Stepwise replacements in an antibody designed against arsenate reductase

The starting design was an antibody Fv modelled against bacterial arsenate reductase (glutaredoxin), with both chains resting on a surface made mostly of helices and loops. All structures and binding changes described here were computed, and none was measured.

Target sequence: MDKLTVYQKPTCSKCRETLAILRAAKTPFVTVDYFGAPLTVATLRRLVKKLGVSPREILRTGEEIYKQLQLDTKELSDDELIRLMVVYPDLIQRPIIEKGDRAVMGRPPENVKALL

Starting design: VH: EVQLVESGGGLVQPGGSLRLSCAASGFILKDFAIHWVRQAPGKGLEWVGLILQFVDYSIYDPKFQDRATISADNSKNTAYLQMNSLRAEDTAVYYCARGYHHSFEYWGQGTLVTVSS VL: DIQMTQSPSSLSASVGDRVTITCRASRDIKDSVNWYQQKPGKAPKVLIYYAHYLAEGVPSRFSGSGSGTDYTLTISSLQPEDFATYYCLQSRSAPGTFGQGTKVEIK

Backbone model:
Amino acid sequence: MDKLTVYQKPTCSKCRETLAILRAAKTPFVTVDYFGAPLTVATLRRLVKKLGVSPREILRTGEEIYKQLQLDTKELSDDELIRLMVVYPDLIQRPIIEKGDRAVMGRPPENVKALL
Amino acid sequence: EVQLVESGGGLVQPGGSLRLSCAASGFILKDFAIHWVRQAPGKGLEWVGLILQFVDYSIYDPKFQDRATISADNSKNTAYLQMNSLRAEDTAVYYCARGYHHSFEYWGQGTLVTVSS
Amino acid sequence: DIQMTQSPSSLSASVGDRVTITCRASRDIKDSVNWYQQKPGKAPKVLIYYAHYLAEGVPSRFSGSGSGTDYTLTISSLQPEDFATYYCLQSRSAPGTFGQGTKVEIK
């Protein structure tokens, strides 16, 4: 009924581990490689809402672009952060797994089990 | 249809100043990175800088830092490149481009700036 | 600054040839490389982004490969419209830097 969607970067180890858990559970899912198929502001806003966190909590703080934009010291709104993450998808922590009204961050990958 | 149109090029004396415009249509300029790239006649591409208007942020190649300013006017959906203290080596076609996913997916046609006495 | 060394600077090829163009970055750029095509008198056009992804509307004869510091653009079967100058760009770190360009000429 509700499909699992995995928003991921295919080369990410946590993404691969999360998919392995879903396959072992024989759970149907689709993947979105958001480096090849860019997320919209609307999609990312929806995911952040379902995750139940601020957008700042899903920033990858070790990325070059995080440092170059000085995001550790900038006072940015949630909407501004979401728009930055759409422009610079390197900033988005992954994988994000969406099912119905819920989403989890697959870090650790075992979090996906809450959607099973 | 996404379009970028540069204007404001022309002949300028050494030491002069010029403001180039990049008029955007088909998208909201402030939602994207807007880059300026130039190309001297017969030469390769050279990045000048960018603006992220929605967070009021600009980055420049250091060689332009002291004499270039990239700005935008959201009411006109237009970005600008102001260049001061122009030299002969600044003679180039100047392009603006929309940045998304670290690529320049849409480019304007370019505007020629000639710096000569 | 990250330097991009592109080779060759020019090449001559015939329609149907397989063409390869390389860029080497001065440090690991983690696939943050784009490839552009430019025809005389025209603005550049993106072909490949993030090293491997084909841009919208670009024919499948174009492909990107590589990792780390070494990246390659391949045209599997050169067509008449592919005679142009090609540039790589690293976008890992500002300032973005282009390779010197590769002019692909008709043999």

Heavy-chain residues carry the prefix H:, light-chain residues L:, and target residues no prefix. Numbering is sequential along each chain.

CDR-H2 lay against a hydrophobic patch formed by Leu69, Leu76, Leu84, Val87 and Tyr88, while H:Asp31 made a salt bridge with Arg83. CDR-H3 reached Phe35, Pro38 and the stretch from Val86 to Pro89. Tyrosines in and beside CDR-L2 covered Asp33, Phe35 and Gly36, and CDR-L3 faced Glu63, Glu64 and Gln68. Each mutant was built on and compared with the best design so far, called the baseline.

The first mutant combined H:His102 to Tyr in CDR-H3 with L:Tyr53 to Val in CDR-L2, and was a much poorer predicted binder. L:Tyr53 had hydrogen-bonded to Asp33 and lain across Asp33, Phe35 and Gly36, whereas the short valine reached only Gly36. H:Tyr102 lost the histidine's contact with Tyr88. Uncovering Phe35 was a plausible cost, though either replacement could have contributed.

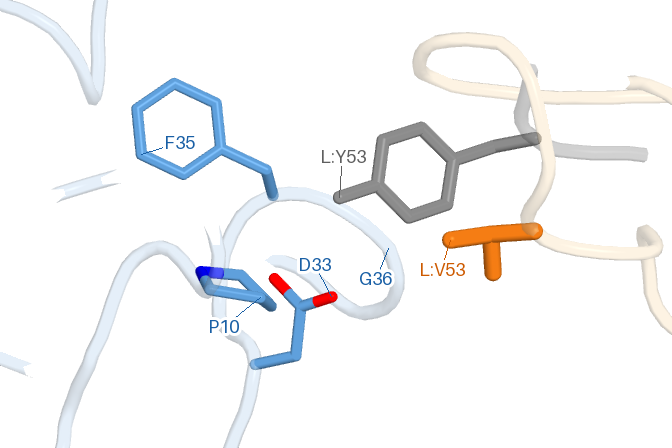
L:Tyr53 to Val near Asp33, Phe35 and Gly36, with the old side chain gray, the new one orange and target residues blue. Dashes in these pictures mark polar contacts in a single prediction; the description keeps to bonds found in a majority of the models.

With H:His102 to Leu and, in CDR-L3, L:Ala94 to Leu, predicted affinity increased. L:Leu94 kept the backbone hydrogen bond to Gln68 and extended to Ile65, a suitable nonpolar partner. H:Leu102 made no lasting contact, but neighbouring H:His101 took over Tyr88 while releasing Pro38 and Pro89. Covering Ile65 may explain the gain, although it was not tested alone. Both replacements entered the baseline.

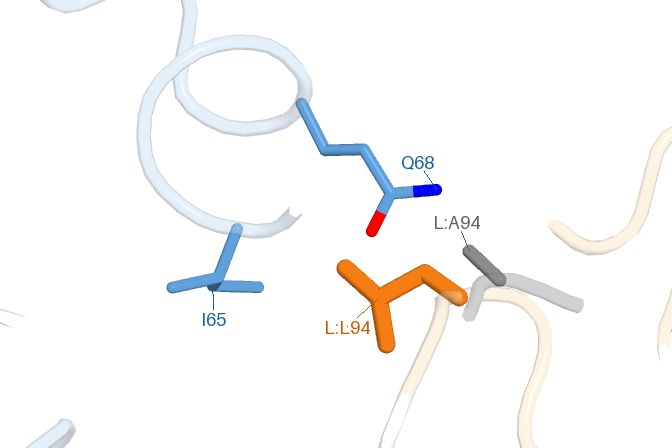
L:Ala94 to Leu beside Ile65 and Gln68.

Next came H:Leu52 to Ile and H:Phe54 to Met in CDR-H2, with L:Arg92 to Phe in CDR-L3. This mutant came out behind in the prediction. Isoleucine added Leu69 to its Tyr88 contact, but methionine held only Arg83 and Leu84, where the ring had also covered Val87. L:Phe92 gave up a salt bridge with Glu63 to lean against Glu64. The cost could not be assigned to one change, and none was kept.

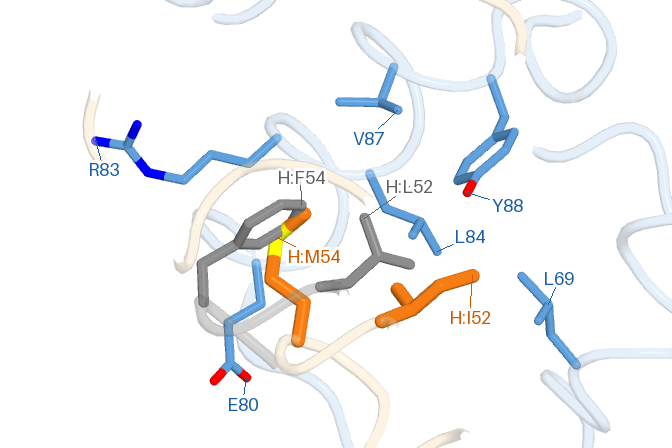
H:Phe54 to Met and H:Leu52 to Ile among Leu69, Arg83, Leu84, Val87 and Tyr88.

Combining H:Leu52 to Phe, H:Tyr57 to Phe, L:Tyr49 to Phe and L:Arg92 to Thr weakened the modelled interaction. The larger H:Phe52 spread over Leu84, Val87 and Tyr88, but H:Phe54 lost Val87. Removing the hydroxyls of H:Tyr57 in CDR-H2 and L:Tyr49 in the framework erased hydrogen bonds to the backbones of Leu69 and Gly36, respectively, and threonine could not maintain the Glu63 salt bridge. The added nonpolar contact apparently did not compensate, and the baseline stood.

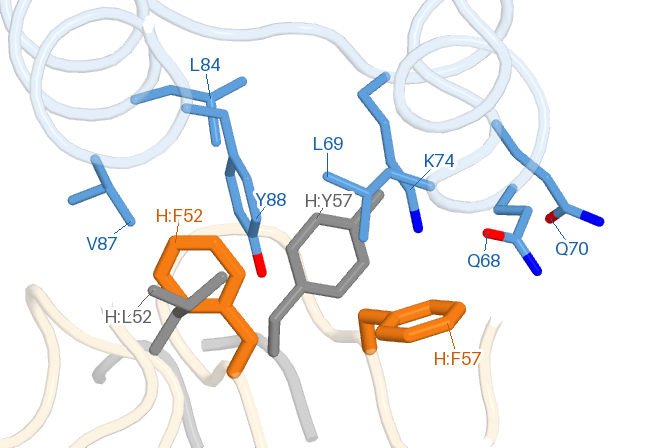
H:Leu52 to Phe and H:Tyr57 to Phe with Gln68, Leu69, Leu84, Val87 and Tyr88.

H:Leu52 to Val, L:Tyr50 to Asp, L:Tyr53 to Lys and L:Ser93 to Arg together produced a large predicted loss and were discarded. Valine still met Tyr88, and lysine formed a salt bridge with Asp33, but Phe35 lost the CDR-L2 rings that had covered it. In CDR-L3, arginine rested on Glu64 without the serine's hydrogen bonds to Glu64 and Gln68. Charged side chains were probably poor substitutes around the nonpolar Phe35.

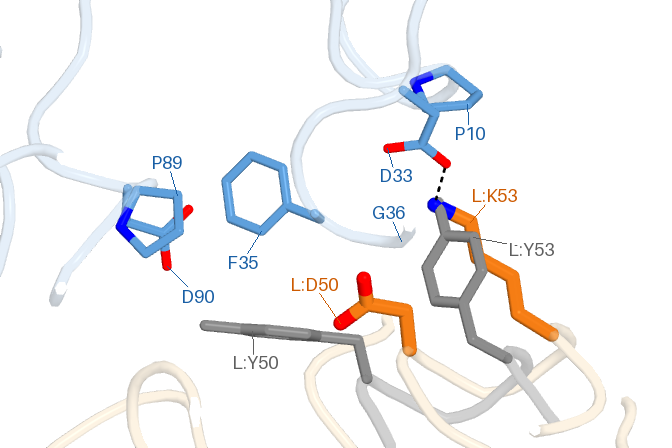
L:Tyr53 to Lys and L:Tyr50 to Asp around Asp33, Phe35, Gly36 and Asp90.

A mutant carrying H:Ala33 to Arg in CDR-H1, L:Tyr50 to Lys and L:Tyr53 to Arg was a poorer predicted binder and was set aside. H:Arg33 reached Tyr88 and bonded to the Val87 backbone. L:Lys50 paired with Asp90 and L:Arg53 with Asp33, both still touching Phe35. However, L:Lys50 also sat near the positive Lys9. That repulsion and the missing rings may have outweighed the salt bridges, which often yield little on a surface exposed to water.

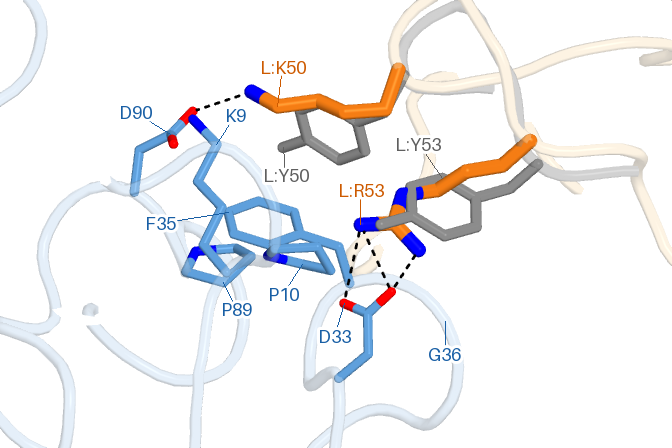
L:Tyr53 to Arg and L:Tyr50 to Lys with Lys9, Asp33, Phe35 and Asp90.

L:Tyr49 to Asp, L:Tyr50 to Phe and L:Leu94 to Ile left predicted affinity about the same, so the baseline was retained. Aspartate lost the hold on Gly36, phenylalanine stayed against Phe35, and isoleucine preserved the contacts with Ile65 and Gln68. This suggested that L:Tyr49 was dispensable here and that a ring without a hydroxyl could serve at L:50.

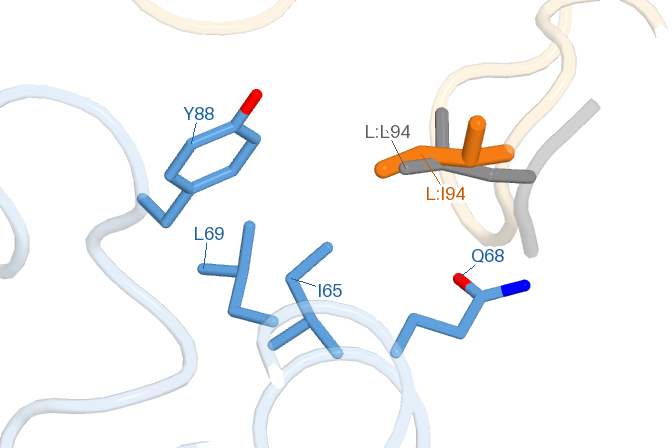
L:Leu94 to Ile near Ile65, Gln68, Leu69 and Tyr88.

After L:Tyr50 to Met and L:Ser93 to Tyr, predicted affinity decreased. Methionine still touched Phe35, though a flexible chain offers no flat face to an aromatic partner. The bulky L:Tyr93 lay on Glu64 without the serine's hydrogen bonds, and the salt bridge from L:Arg27 to Glu64 disappeared. Either site could have been responsible, and neither replacement was kept.

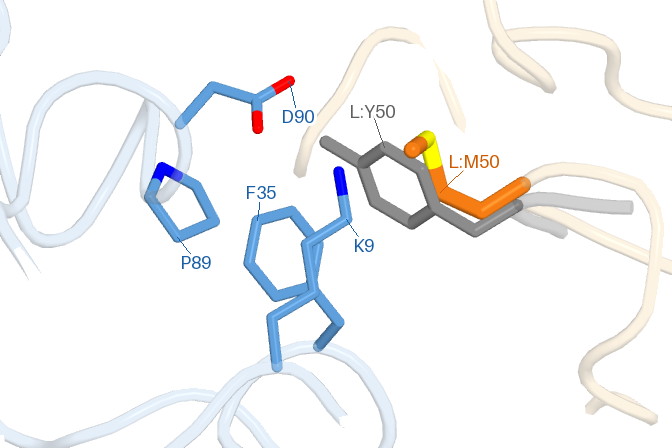
L:Tyr50 to Met beside Lys9, Phe35, Pro89 and Asp90.

Pairing H:Tyr57 to Leu with L:Ser93 to Ala made little difference in the prediction, and the baseline stayed. Leucine lost the hydrogen bond to the Leu69 backbone but lay along Leu69, Gln70 and Lys74. Alanine touched Glu64 and gave up the serine's hydrogen bonds, implying that small size might matter more than bonding at L:93.

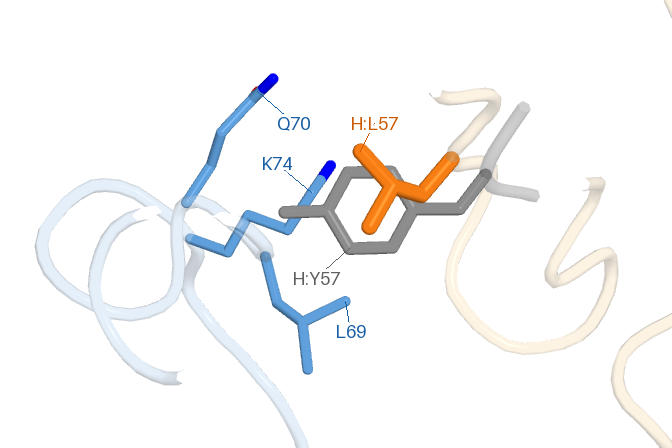
H:Tyr57 to Leu alongside Leu69, Gln70 and Lys74.

H:Ile59 to Asn in CDR-H2, L:Arg27 to Tyr in CDR-L1 and L:Tyr50 to Val made the modelled interaction much weaker and were dropped. H:Ile59 had only grazed Gln68 and Leu69, and asparagine found no stable partner. L:Tyr27 forfeited the salt bridge with Glu64. Valine still met Phe35, but presumably covered it less well than a ring, which may have compounded the loss of charge pairing.

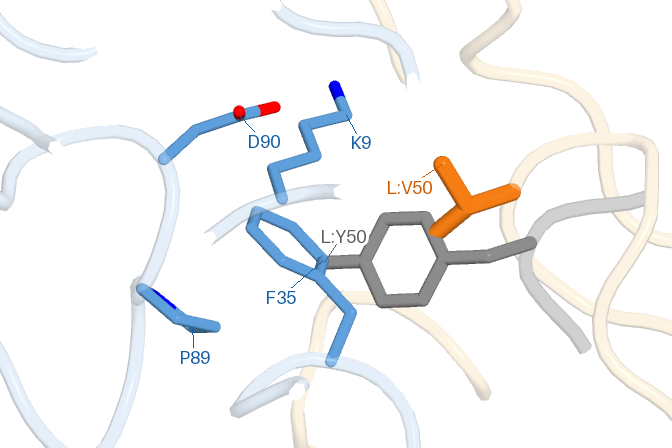
L:Tyr50 to Val with Lys9, Phe35, Pro89 and Asp90.

The CDR-H2 replacements H:Leu50 to Tyr, H:Phe54 to Tyr and H:Tyr57 to Val, joined by L:Ser93 to Arg, came out far behind in the prediction. H:Tyr50 gained a hydrogen bond to Tyr88, and L:Arg93 a salt bridge with Glu64. H:Tyr54 bonded to the Arg83 backbone but left Leu84 and Val87, while H:Val57 retained only Leu69. New polar bonds seemingly could not offset reduced hydrophobic cover or extra bulk at L:93. The baseline was unchanged.

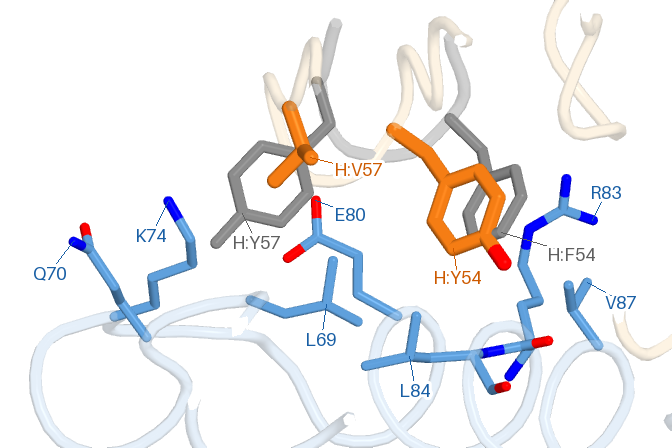
H:Phe54 to Tyr and H:Tyr57 to Val among Leu69, Lys74, Glu80, Arg83, Leu84 and Val87.

H:Phe54 to Met and L:Leu94 to Phe, together with H:Gly99 to Phe and H:Tyr100 to Asn in CDR-H3, gave a better predicted binder. H:Phe99 placed a ring against Tyr88, where glycine had offered no side chain. L:Phe94 covered Ile65 and Gln68 and kept its backbone hydrogen bond. Meanwhile, H:Asn100 surrendered most of the tyrosine's contact with Pro38, Val86 and Val87, and methionine again let go of Val87. The pose also shifted, and H:Leu52 met Leu69. The new rings plausibly helped, but the shift made individual contributions especially hard to separate. This mutant became the baseline.

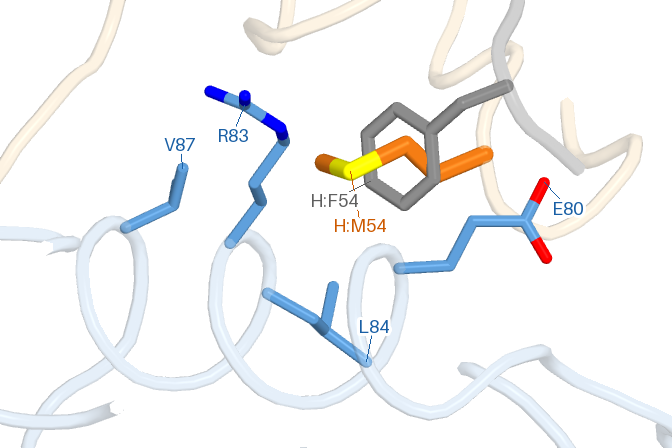
H:Phe54 to Met near Glu80, Arg83, Leu84 and Val87, with the old binder superimposed on the new pose.

Adding H:Ser103 to Arg in CDR-H3, L:Ser32 to His in CDR-L1 and L:Arg92 to Phe brought a predicted gain. Serine had scarcely reached Asp90, whereas the longer histidine lay against it and formed a hydrogen bond. L:Arg92 no longer paired with Glu63 in this baseline, so phenylalanine could keep the Glu64 contact without sacrificing a salt bridge. Neither residue at H:103 steadily touched the target, leaving any effect there unexplained. The Asp90 bond was a likely but unproven contributor, and all three replacements were carried forward.

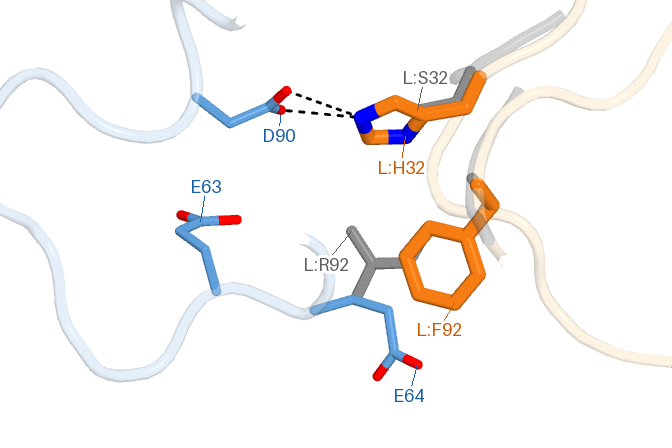
L:Arg92 to Phe and L:Ser32 to His with Glu63, Glu64 and Asp90.

With H:Gln53 to Leu and H:Val55 to Ile in CDR-H2, plus L:Phe94 to Leu and L:Pro95 to Leu in CDR-L3, predicted affinity held roughly steady. H:53 and L:95 had no consistent target contact before or after. Isoleucine lost Leu84 and a backbone bond to Lys74 but touched Leu69, Lys74 and Leu76. L:Leu94 kept the ring's partners and added Tyr88. These nonpolar exchanges appeared to balance, and none was adopted.

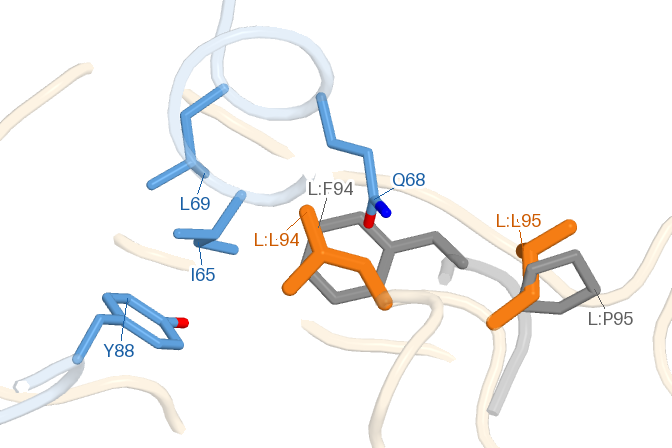
L:Phe94 to Leu and L:Pro95 to Leu with Ile65, Gln68, Leu69 and Tyr88.

H:Leu52 to Ile, H:Val55 to Ile and H:Tyr57 to Leu came out about level in the prediction, leaving the baseline in place. H:Ile52 touched Tyr88 instead of Leu69, while H:Ile55 extended to Leu69. H:Leu57 stayed on Leu69 but lost Gln68, including the bond to its backbone. The hydrophobic patch seemed to accept several arrangements of nonpolar side chains.

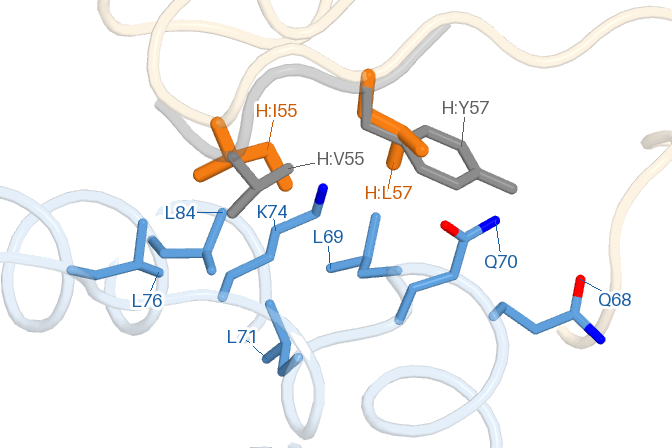
H:Val55 to Ile and H:Tyr57 to Leu near Gln68, Leu69, Lys74, Leu76 and Leu84.

When H:Leu52 to Gly, H:Phe99 to Val, L:Tyr53 to Asp and L:Ser93 to Asn were combined, predicted affinity decreased sharply. Glycine lost Leu69, valine fell short of Tyr88, and asparagine lacked the serine's hydrogen bond to Gln68. L:Asp53 abandoned Phe35 and Gly36 and put a negative charge beside Asp33. Lost packing and repulsion probably acted together, and the mutant was rejected.

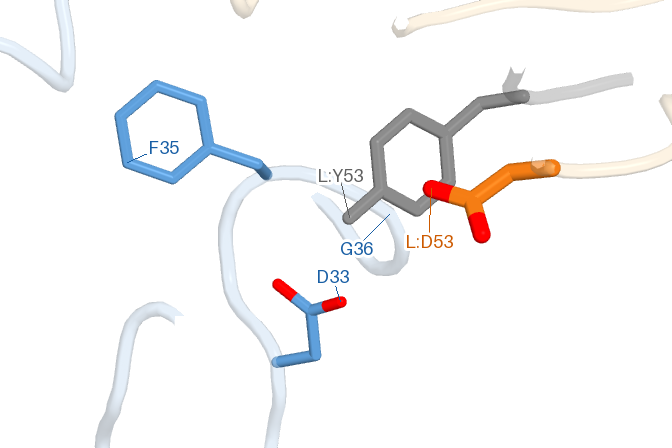
L:Tyr53 to Asp beside Asp33, Phe35 and Gly36.

H:Tyr57 to Asp with L:Tyr53 to Phe left the modelled interaction essentially unchanged, and neither was kept. Aspartate traded the contacts with Gln68 and Leu69 for a salt bridge with Lys74. Phenylalanine lost Asp33 but still covered Phe35 and Gly36, suggesting that the ring at L:53 mattered more than its hydroxyl.

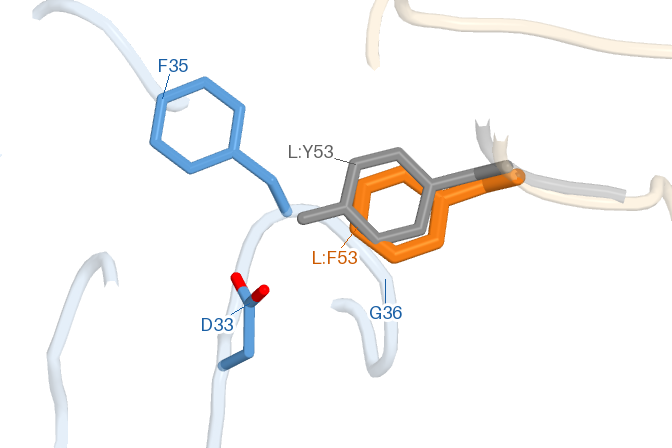
L:Tyr53 to Phe beside Asp33, Phe35 and Gly36.

The best design overall was the thirteenth mutant, a far better predicted binder than the start, with a confidently modelled interface. Its heavy chain carried H:Phe54 to Met, H:Gly99 to Phe, H:Tyr100 to Asn, H:His102 to Leu and H:Ser103 to Arg. Its light chain carried L:Ser32 to His, L:Arg92 to Phe and L:Ala94 to Phe.

Final design: VH: EVQLVESGGGLVQPGGSLRLSCAASGFILKDFAIHWVRQAPGKGLEWVGLILQMVDYSIYDPKFQDRATISADNSKNTAYLQMNSLRAEDTAVYYCARFNHLRFEYWGQGTLVTVSS VL: DIQMTQSPSSLSASVGDRVTITCRASRDIKDHVNWYQQKPGKAPKVLIYYAHYLAEGVPSRFSGSGSGTDYTLTISSLQPEDFATYYCLQSFSFPGTFGQGTKVEIK

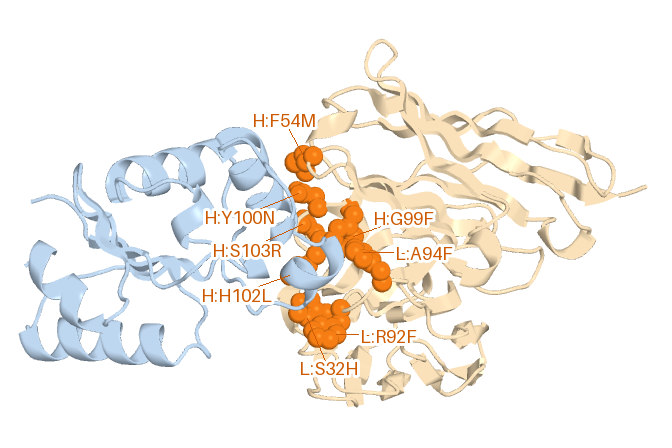
The final complex, with the target pale blue, the binder pale orange and side chains that differ from the start as orange spheres.

Because every mutant combined replacements, the preferences of single positions remained inferences. The predictions most consistently favored aromatic rings at L:50 and L:53, against Phe35. Phenylalanine was tolerated at each, whereas every mutant lacking either ring fell behind. They also favored a large hydrophobic residue at L:94, against Ile65 and Gln68, next to a small serine or alanine at L:93. A ring at H:99 facing Tyr88 and a hydrogen-bonding histidine at L:32 facing Asp90 each accompanied a predicted gain.

In the best model, H:His101 and H:Leu102 lay against Phe35 and Pro89 and bonded backbone to backbone with Val87, while H:Asp31 paired with Arg83. Nonpolar side chains at H:52, H:54 and H:55 covered Leu69, Leu76 and Leu84, and H:57 tolerated leucine or aspartate as well as tyrosine. The predictions disfavored combinations that shrank H:52, enlarged L:93, or placed like charges beside Lys9 or Asp33. Above all, they favored keeping the target's hydrophobic surfaces covered over trading that cover for new salt bridges or hydrogen bonds.